Side-chain changes in a minibinder against a Marinobacterium regulator

The site on this putative transcriptional regulator from Marinobacterium posed a problem of mixed chemistry. Its helices offered aliphatic side chains and a tryptophan, bordered by charges, while its strands interspersed tyrosines and small hydrophobic residues with acidic and basic ones. A binder had to cover the nonpolar surface while leaving the polar groups either a partner or access to water. None of the structures or effects described here was measured; all are model-based predictions.

The target sequence, possibly one domain of the full protein, was: MTETENKDLLTQYASLLEALSPENMDSMLTLLAEDVEFKDPFNHTRDKAGYRAVMTDMFESLENIQFKVKQIAPTPRGGYLLWDFSAYSKITKAIYAEGVSHIEINAEGKINRHYDYWDGSLIMDGMPLIGRVVKWVRKKAGKR

The starting binder, of 94 residues, was: EEVTTTREETVTEGENSLTIESFRRETIRQLDDGGSSISMETHIRIVATVDEDEQGRLRVRIRIVVINRIIDDNTGEILSERTEVIDINFIIPN

Structure prediction before any mutation:
């Protein structure tokens, strides 16, 4: 596929991700190859059924899921989606992350790989550092 | 490998302060197109300070700054940048 044709497909996929819901899952699956590989920090699946299962688990675990796709960078083999993610979990409360999806598109014009890389949330990187600060403060308080 | 991760951290302790700086970069490279790549960077700086208030109680101030960047490695362009700042202040009773 050409880079222009990839941009069109990525734009369509991005719109569906921004409207991500149980109700639009079938529409999303039509853009995917049967053997689509999906991977994020917690999951690795190898077909449409696996992709659906990951998304279904996310809908069951989180509330107010919102992807906002900020940029689409097409390449000859697919492209990158740059996005913001927000949601609410009863355990961790508000969740925010920025991330990138690396998308590959096969010769039939279907997405056959979707890898998510996300980072920089206060929860993922910041909480261990905060714990060390708290320990230091307790030590300063104890020395008094 | 398509993903490379680097991480750096420094801790600087003074008499009444602690600074922790953390940096993480993930570089996602597409090998088949001549090596185009995007980097995702996370910078965290935490500064904690202590002093005493008018009653001799320990006063704690903590500032956390998180900067997230997405960078086009071919051009050096910052495609996205977001900053979060959190201030925490409290007093420890005597």
């Amino acid at each position: 596929m050409t880079e222009t044709e990839n941009k069109d497909l990525l734009t369509q996929y991005a719109s569906l991700l921004e409207a991500l819901s149980p109700e639009n899952m079938d529409s999303m699956l039509t853009l995917l190859a049967e053997d689509v590989e999906f991977k994020d920090p917690f999951n690795h699946t190898r077909d449409k059924a696996g992709y659906r299962a990951v998304m279904t688990d996310m809908f069951e675990s989180l509330e107010n899921i919102q992807f906002k796709v900020k940029q689409i960078a097409p390449t000859p083999r697919g492209g990158y989606l740059l996005w913001d993610f927000s949601a609410y979990s009863k355990i961790t409360k508000a969740i925010y992350a920025e991330g990138v999806s690396h998308i590959e598109i096969n010769a039939e014009g279907k997405i056959n790989r979707h890898y998510d890389y996300w980072d920089g949330s206060l929860i993922m990187d910041g909480m261990p550092l905060i714990g060390r600060v708290v320990k230091w403060v307790r030590k300063k308080a104890g020395k008094r | 490998e398509e993903v490379t991760t680097t991480r750096e951290e420094t801790v600087t302790e003074g008499e009444n302060s602690l600074t922790i700086e953390s940096f993480r970069r993930e570089t996602i490279r597409q090998l088949d197109d001549g090596g185009s790549s995007i980097s995702m960077e996370t910078h965290i700086r935490i500064v904690a300070t202590v002093d005493e208030d008018e009653q001799g109680r320990l006063r704690v101030r903590i500032r956390i700054v998180v900067i997230n960047r997405i960078i086009d490695d071919n051009t050096g362009e910052i495609l996205s940048e977001r900053t979060e700042v959190i201030d925490i202040n409290f007093i420890i009773p005597n």

The binder faced the site with five strands and their loops. Each variant was built on the best design so far, called the parent sequence, and compared with it. All changes were in the binder.

The first variant changed I to V at position 20 and was predicted to match the parent sequence. In the second strand, I20 had rested against L129 on the target's helical surface, and valine did the same with one carbon fewer. Small adjustments elsewhere included binder S22 meeting L129. The extra carbon appeared dispensable, and the parent sequence was retained.

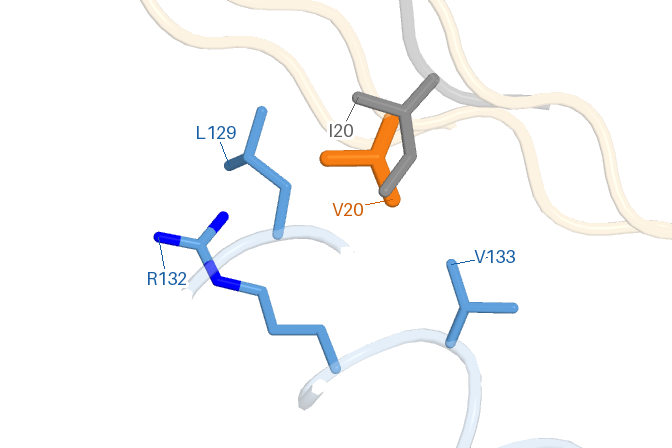
I to V at position 20 near target L129, R132 and V133, with the old side chain gray, the new one orange and target residues blue. The close-ups each come from a single predicted structure, whose polar contacts are dashed; a bond that most other predictions lack is treated as absent in the text.

Given I to L at position 28, the binder was expected to bind no differently. Farther along the second strand, isoleucine had lain against target Y117, and leucine reached both Y117 and V100. Either isomer seemed to suit this nonpolar patch, and the added contact brought no evident benefit. I28 stayed.

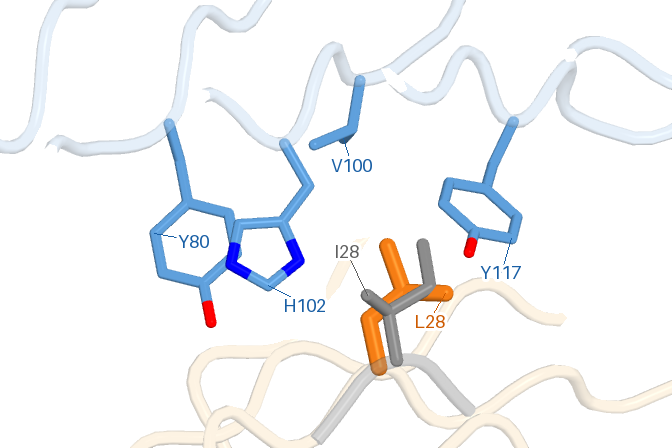
I to L at position 28, with target Y80, V100, H102 and Y117.

Our calculations indicated that E to F at position 13 was neutral toward complex formation. The first-strand glutamate had both leaned on target W136 and hydrogen-bonded to it. Phenylalanine kept only the nonpolar contact, so its larger surface may have just offset the lost bond. The change was not kept.

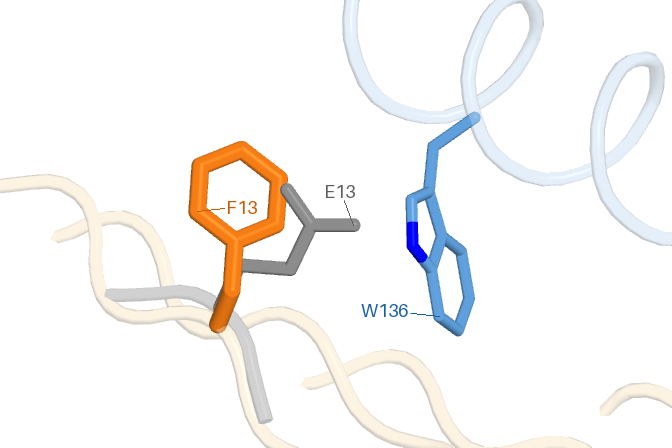
E to F at position 13, beside target W136.

Here E to D at position 52 held predicted binding steady. In the third strand, glutamate had only grazed target R144, whereas aspartate formed a salt bridge with it. Charge pairs exposed to water often yield little net energy, which could explain why the parent sequence was not displaced.

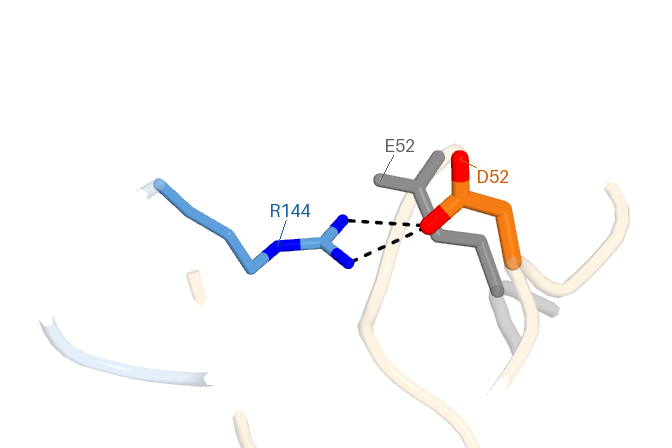
E to D at position 52, beside target R144.

With R to K at position 69, the binder was predicted to bind equally well. Neither side chain at this fourth-strand position made lasting contact with the target, and the positive charge was conserved. R69 remained.

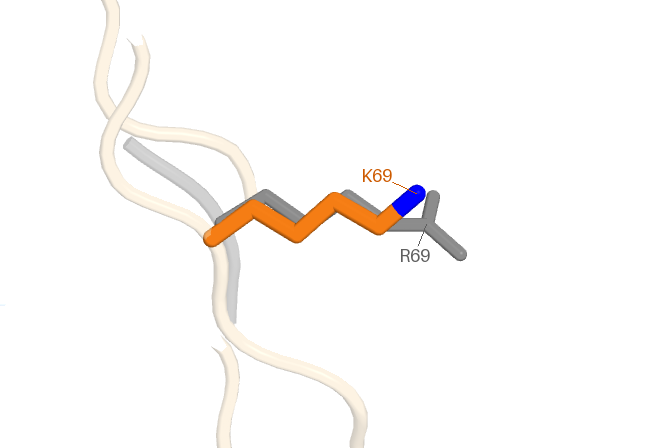
R to K at position 69, with no target residue close enough to be drawn.

Judged against the parent sequence, R to K at position 82 conferred essentially no change in modelled binding. From the fifth strand, arginine had formed salt bridges with target D84 and E98 and had packed against and hydrogen-bonded to Y96, despite the like charge of nearby K70. Lysine remained near K70 and kept only the bridge to D84, while binder I70 settled against E98. A positive charge paired with D84 seemed sufficient, but there was no gain to carry forward.

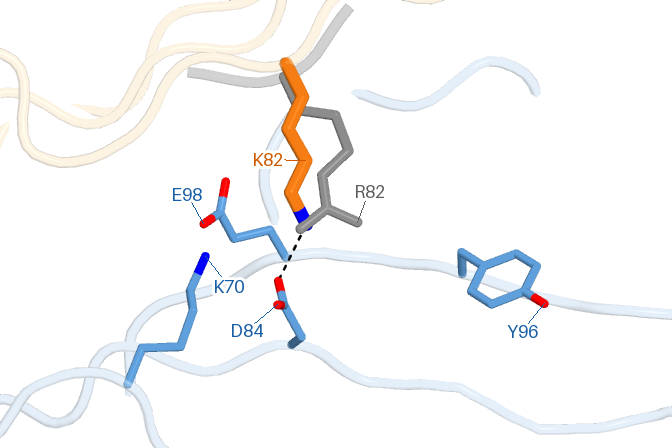
R to K at position 82, among target K70, D84, Y96 and E98.

The next variant combined L to I at position 58, I to T at position 64 and R to K at position 69, and was predicted to underperform the parent sequence. All lay in the fourth strand, where L58 had contacted target K140, A141 and R144, and I64 had contacted I130. The variant could not be placed reliably on the target, so its contacts were unknown. The lysine had been neutral alone, which cast suspicion on the altered branching at 58 or the polar hydroxyl at 64, without distinguishing them. The set was dropped.

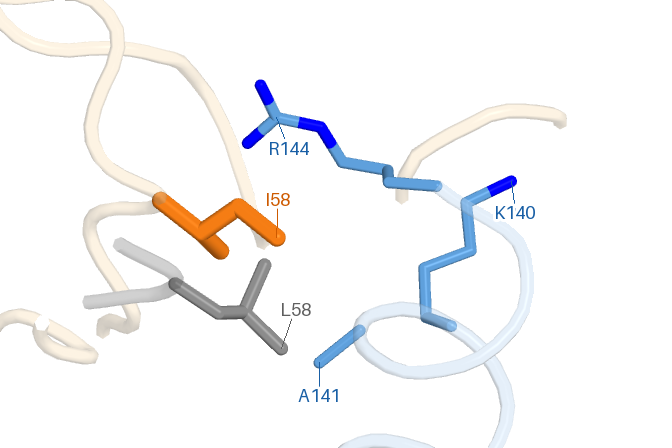
L to I at position 58, with target K140, A141 and R144.

Given L to W at position 79, the binder was expected to bind far better. The fifth-strand leucine had scarcely reached target Q71 and L82. Tryptophan lay against both and extended to A73, suggesting that its broad ring covered a patch of target strand that leucine was too small to fill. Elsewhere, binder I28 gained a backbone hydrogen bond to target Y80 and a contact with H102, and binder I70 met E98, so a closer overall fit may have contributed. This variant became the parent sequence.

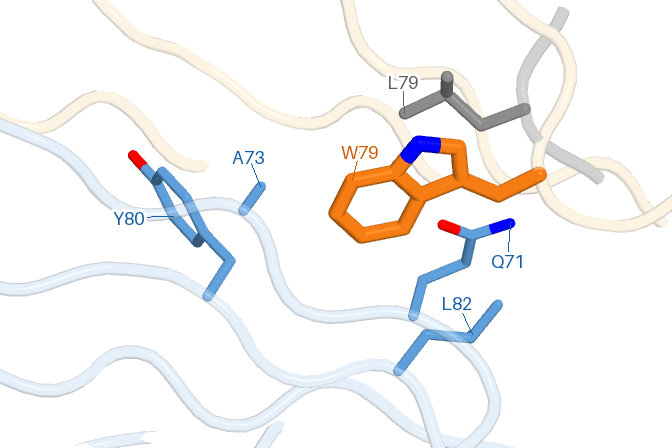
L to W at position 79, with target Q71, A73, Y80 and L82.

Our calculations indicated that L to Y at position 18 favored complex formation. This second-strand residue contacted target V133 and W136 both before and after the change, and an aromatic ring plausibly covered them more fully. Its neighbors also gained contacts, binder I20 with target R132 and binder I46 with I130, as did the more distant Q30 with target R77. Y18 was carried forward alongside W79.

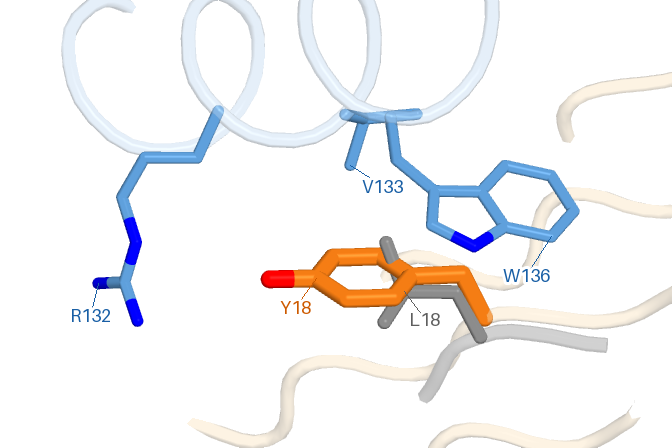
L to Y at position 18, with target R132, V133 and W136.

Here E to L at position 15 sharply lowered predicted binding. This loop residue made a backbone hydrogen bond to target K140, which survived the change, and leucine added no packing. Binder E1 also came near the like-charged target E104. These contacts did not readily explain so large a loss, although an acidic, soluble side chain may suit a loop beside a lysine better than a greasy one. E15 was retained.

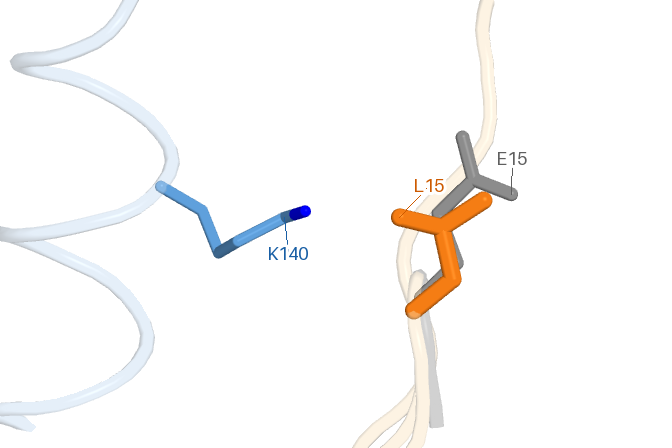
E to L at position 15, beside target K140.

With S to E at position 37, the binder was predicted to bind far worse. The third-strand serine had only brushed target Y80, and glutamate found no stable partner. Nearby, binder I28 lost its backbone hydrogen bond to Y80 and its contact with H102, binder Q30 lost its hydrogen bond to T75, and binder E1 again approached target E104. New hydrogen bonds from binder N16 and T42 evidently did not compensate. The longer, charged side chain may have unsettled this edge of the interface, and it was discarded.

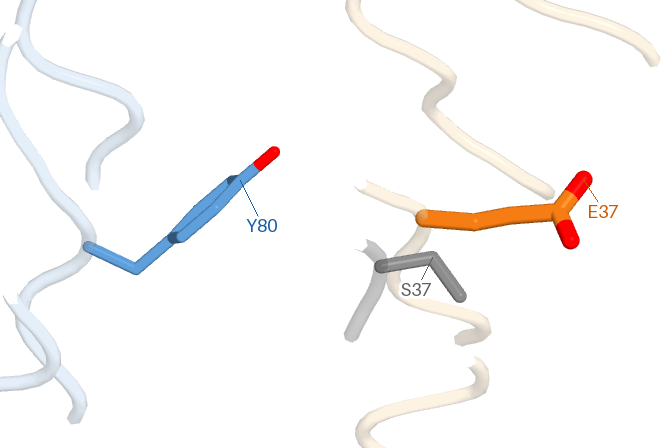
S to E at position 37, beside target Y80.

Judged against the parent sequence, R to N at position 29, I to L at position 38 and L to I at position 58 together conferred diminished modelled binding. In the second strand, N29 gave up arginine's marginal contact with target Y80 and H102. In the third, L38 met Y80 and V100 just as isoleucine had. I58 kept target A141 and R144 but lost K140, and binder I92 lost A141. Isoleucine at 58 had now appeared in two weaker variants, making it a suspect, but it was never tested alone. None of these changes was kept.

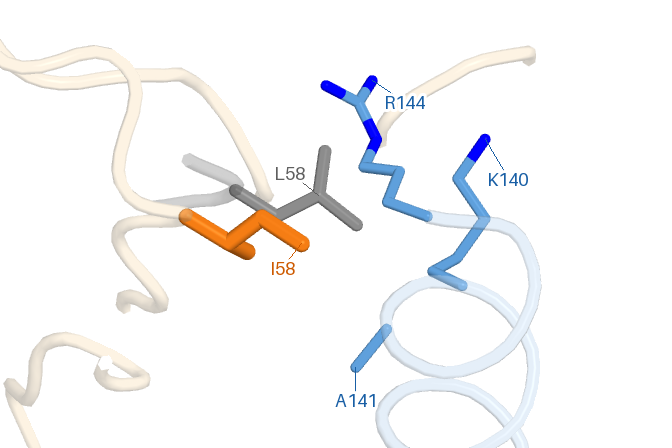
L to I at position 58 in this combination, with target K140, A141 and R144.

A variant with E to N at position 1, E to L at position 26 and G to D at position 35 was predicted to outperform the parent sequence. The terminal glutamate had lacked a steady partner, whereas asparagine hydrogen-bonded to target R77 and E104 and rested on H102. A neutral amide can both donate and accept hydrogen bonds, and would avoid repelling E104. In the second strand, L26 packed against target Y117, which glutamate had hardly reached. Loop position 35 stayed clear of the target with either residue. Positions 1 and 26 offered plausible explanations, but their shares could not be separated, and all three changes entered the parent sequence.

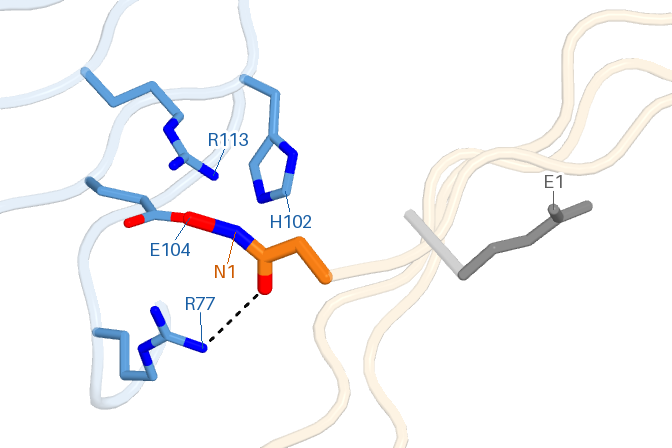
E to N at position 1, with the old binder laid onto the new pose, near target R77, H102, E104 and R113.

Given I to Y at position 38, the binder was expected to bind far worse. Tyrosine still contacted target Y80, and binder S36 also came to rest against it. However, binder I28 lost both its packing and its backbone hydrogen bond with Y80, and binder N1 lost its bond to target E104. The ring probably crowded a region that was already well filled. I38 stayed.

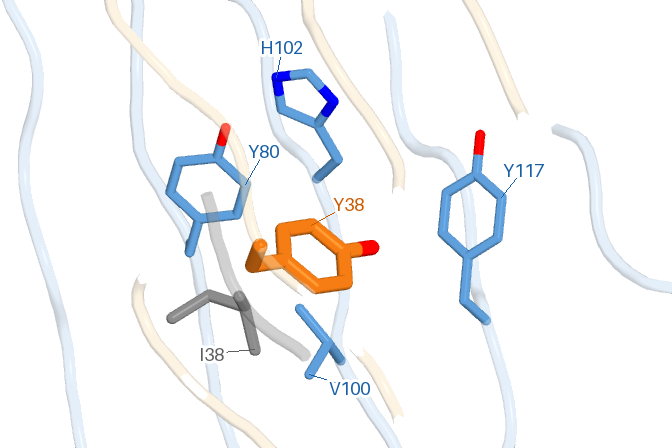
I to Y at position 38, with target Y80, V100, H102 and Y117.

Our calculations indicated that I to T at position 20 was neutral toward complex formation. In this parent sequence, isoleucine contacted target L129, R132 and V133. Threonine kept L129, gave up V133 and hydrogen-bonded to R132 instead of packing on it. Binder Y18 and S22 picked up contacts with R132 and L129, respectively, while binder I64 lost target I130. Together with the valine result, this suggested that a smaller branched residue sufficed here, even a polar one. I20 was retained.

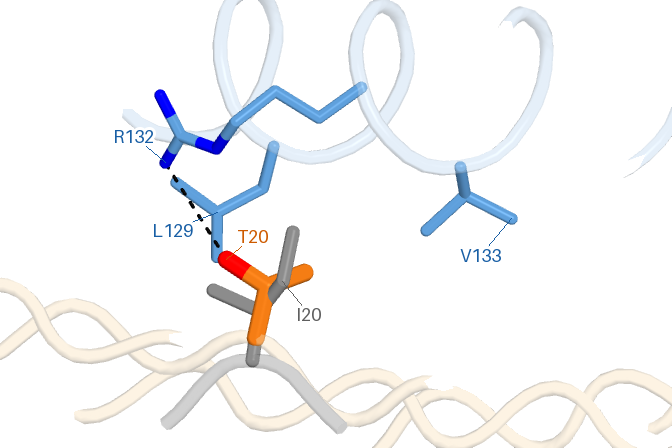
I to T at position 20, with target L129, R132 and V133.

Here R to V at position 29, Q to H at position 30 and N to Q at position 68 together greatly lowered predicted binding. Position 29 remained marginal. In the loop, Q30 had lain against target T75 and R77, with a hydrogen bond to T75 and a backbone bond to Y80. Histidine kept R77 and engaged H102, but lost T75 and Y80, and binder S36 also lost its backbone bond to Y80. In the fourth strand, Q68 only skimmed target D119 and S121, where asparagine had packed against D119. Disruption around Y80 was a plausible cause, though no change was isolated. The set was rejected.

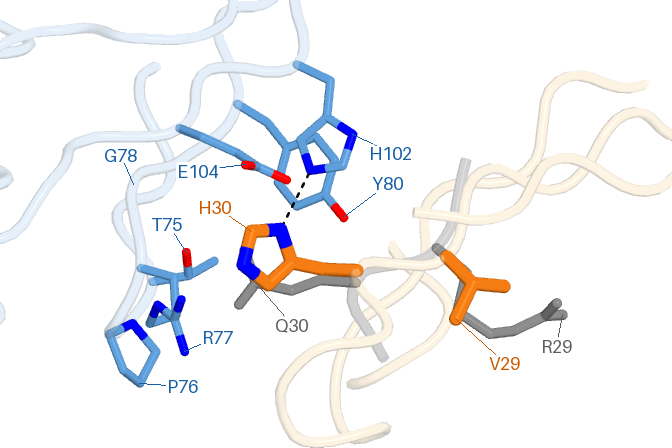
Q to H at position 30 and R to V at position 29, with target T75, R77, Y80 and H102 among the residues drawn.

The best design overall carried N1, Y18, L26, D35 and W79. It was predicted to bind far better than the starting binder, with a confidently modelled interface.

Its sequence was: NEVTTTREETVTEGENSYTIESFRRLTIRQLDDGDSSISMETHIRIVATVDEDEQGRLRVRIRIVVINRIIDDNTGEIWSERTEVIDINFIIPN

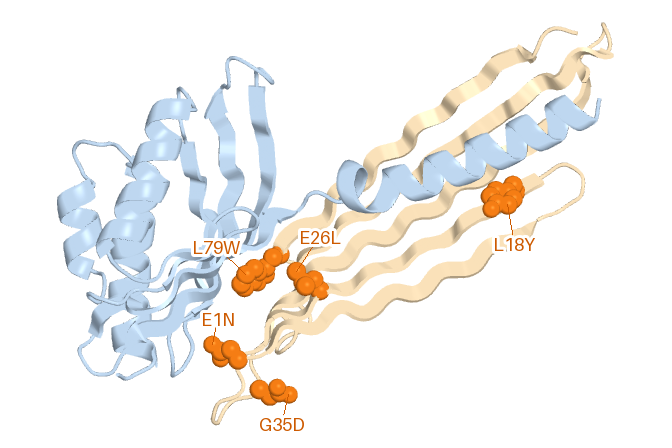
The whole final complex, with the target pale blue, the binder pale orange and the side chains that differ from the start as orange spheres.

For this target, the predictions favored aromatic side chains where there was surface left to cover: tryptophan at binder position 79, over target Q71, A73 and L82, and tyrosine at 18, over V133 and W136. Aliphatic binder residues at 44, 46, 58, 60, 62 and 64 lined the target's helical surface, and M40 covered V100, Y117 and W118, though none was varied alone. A neutral amide at 1, facing target R77 and E104, and leucine at 26, against Y117, were favored as part of a set. Binder positions 13, 20, 28, 52, 69 and 82 tolerated the alternatives tried, and an added contact or salt bridge was no guarantee of a gain.

The predictions also favored preserving the backbone hydrogen bonds to target Y80 from binder positions 28, 30 and 36, with a compact aliphatic residue at 38 and serine at 37. They argued against tyrosine at 38, glutamate at 37 and leucine in place of E15. Less certainly, since these changes came only in combinations, they argued against replacing binder Q30, L58, I64 or N68.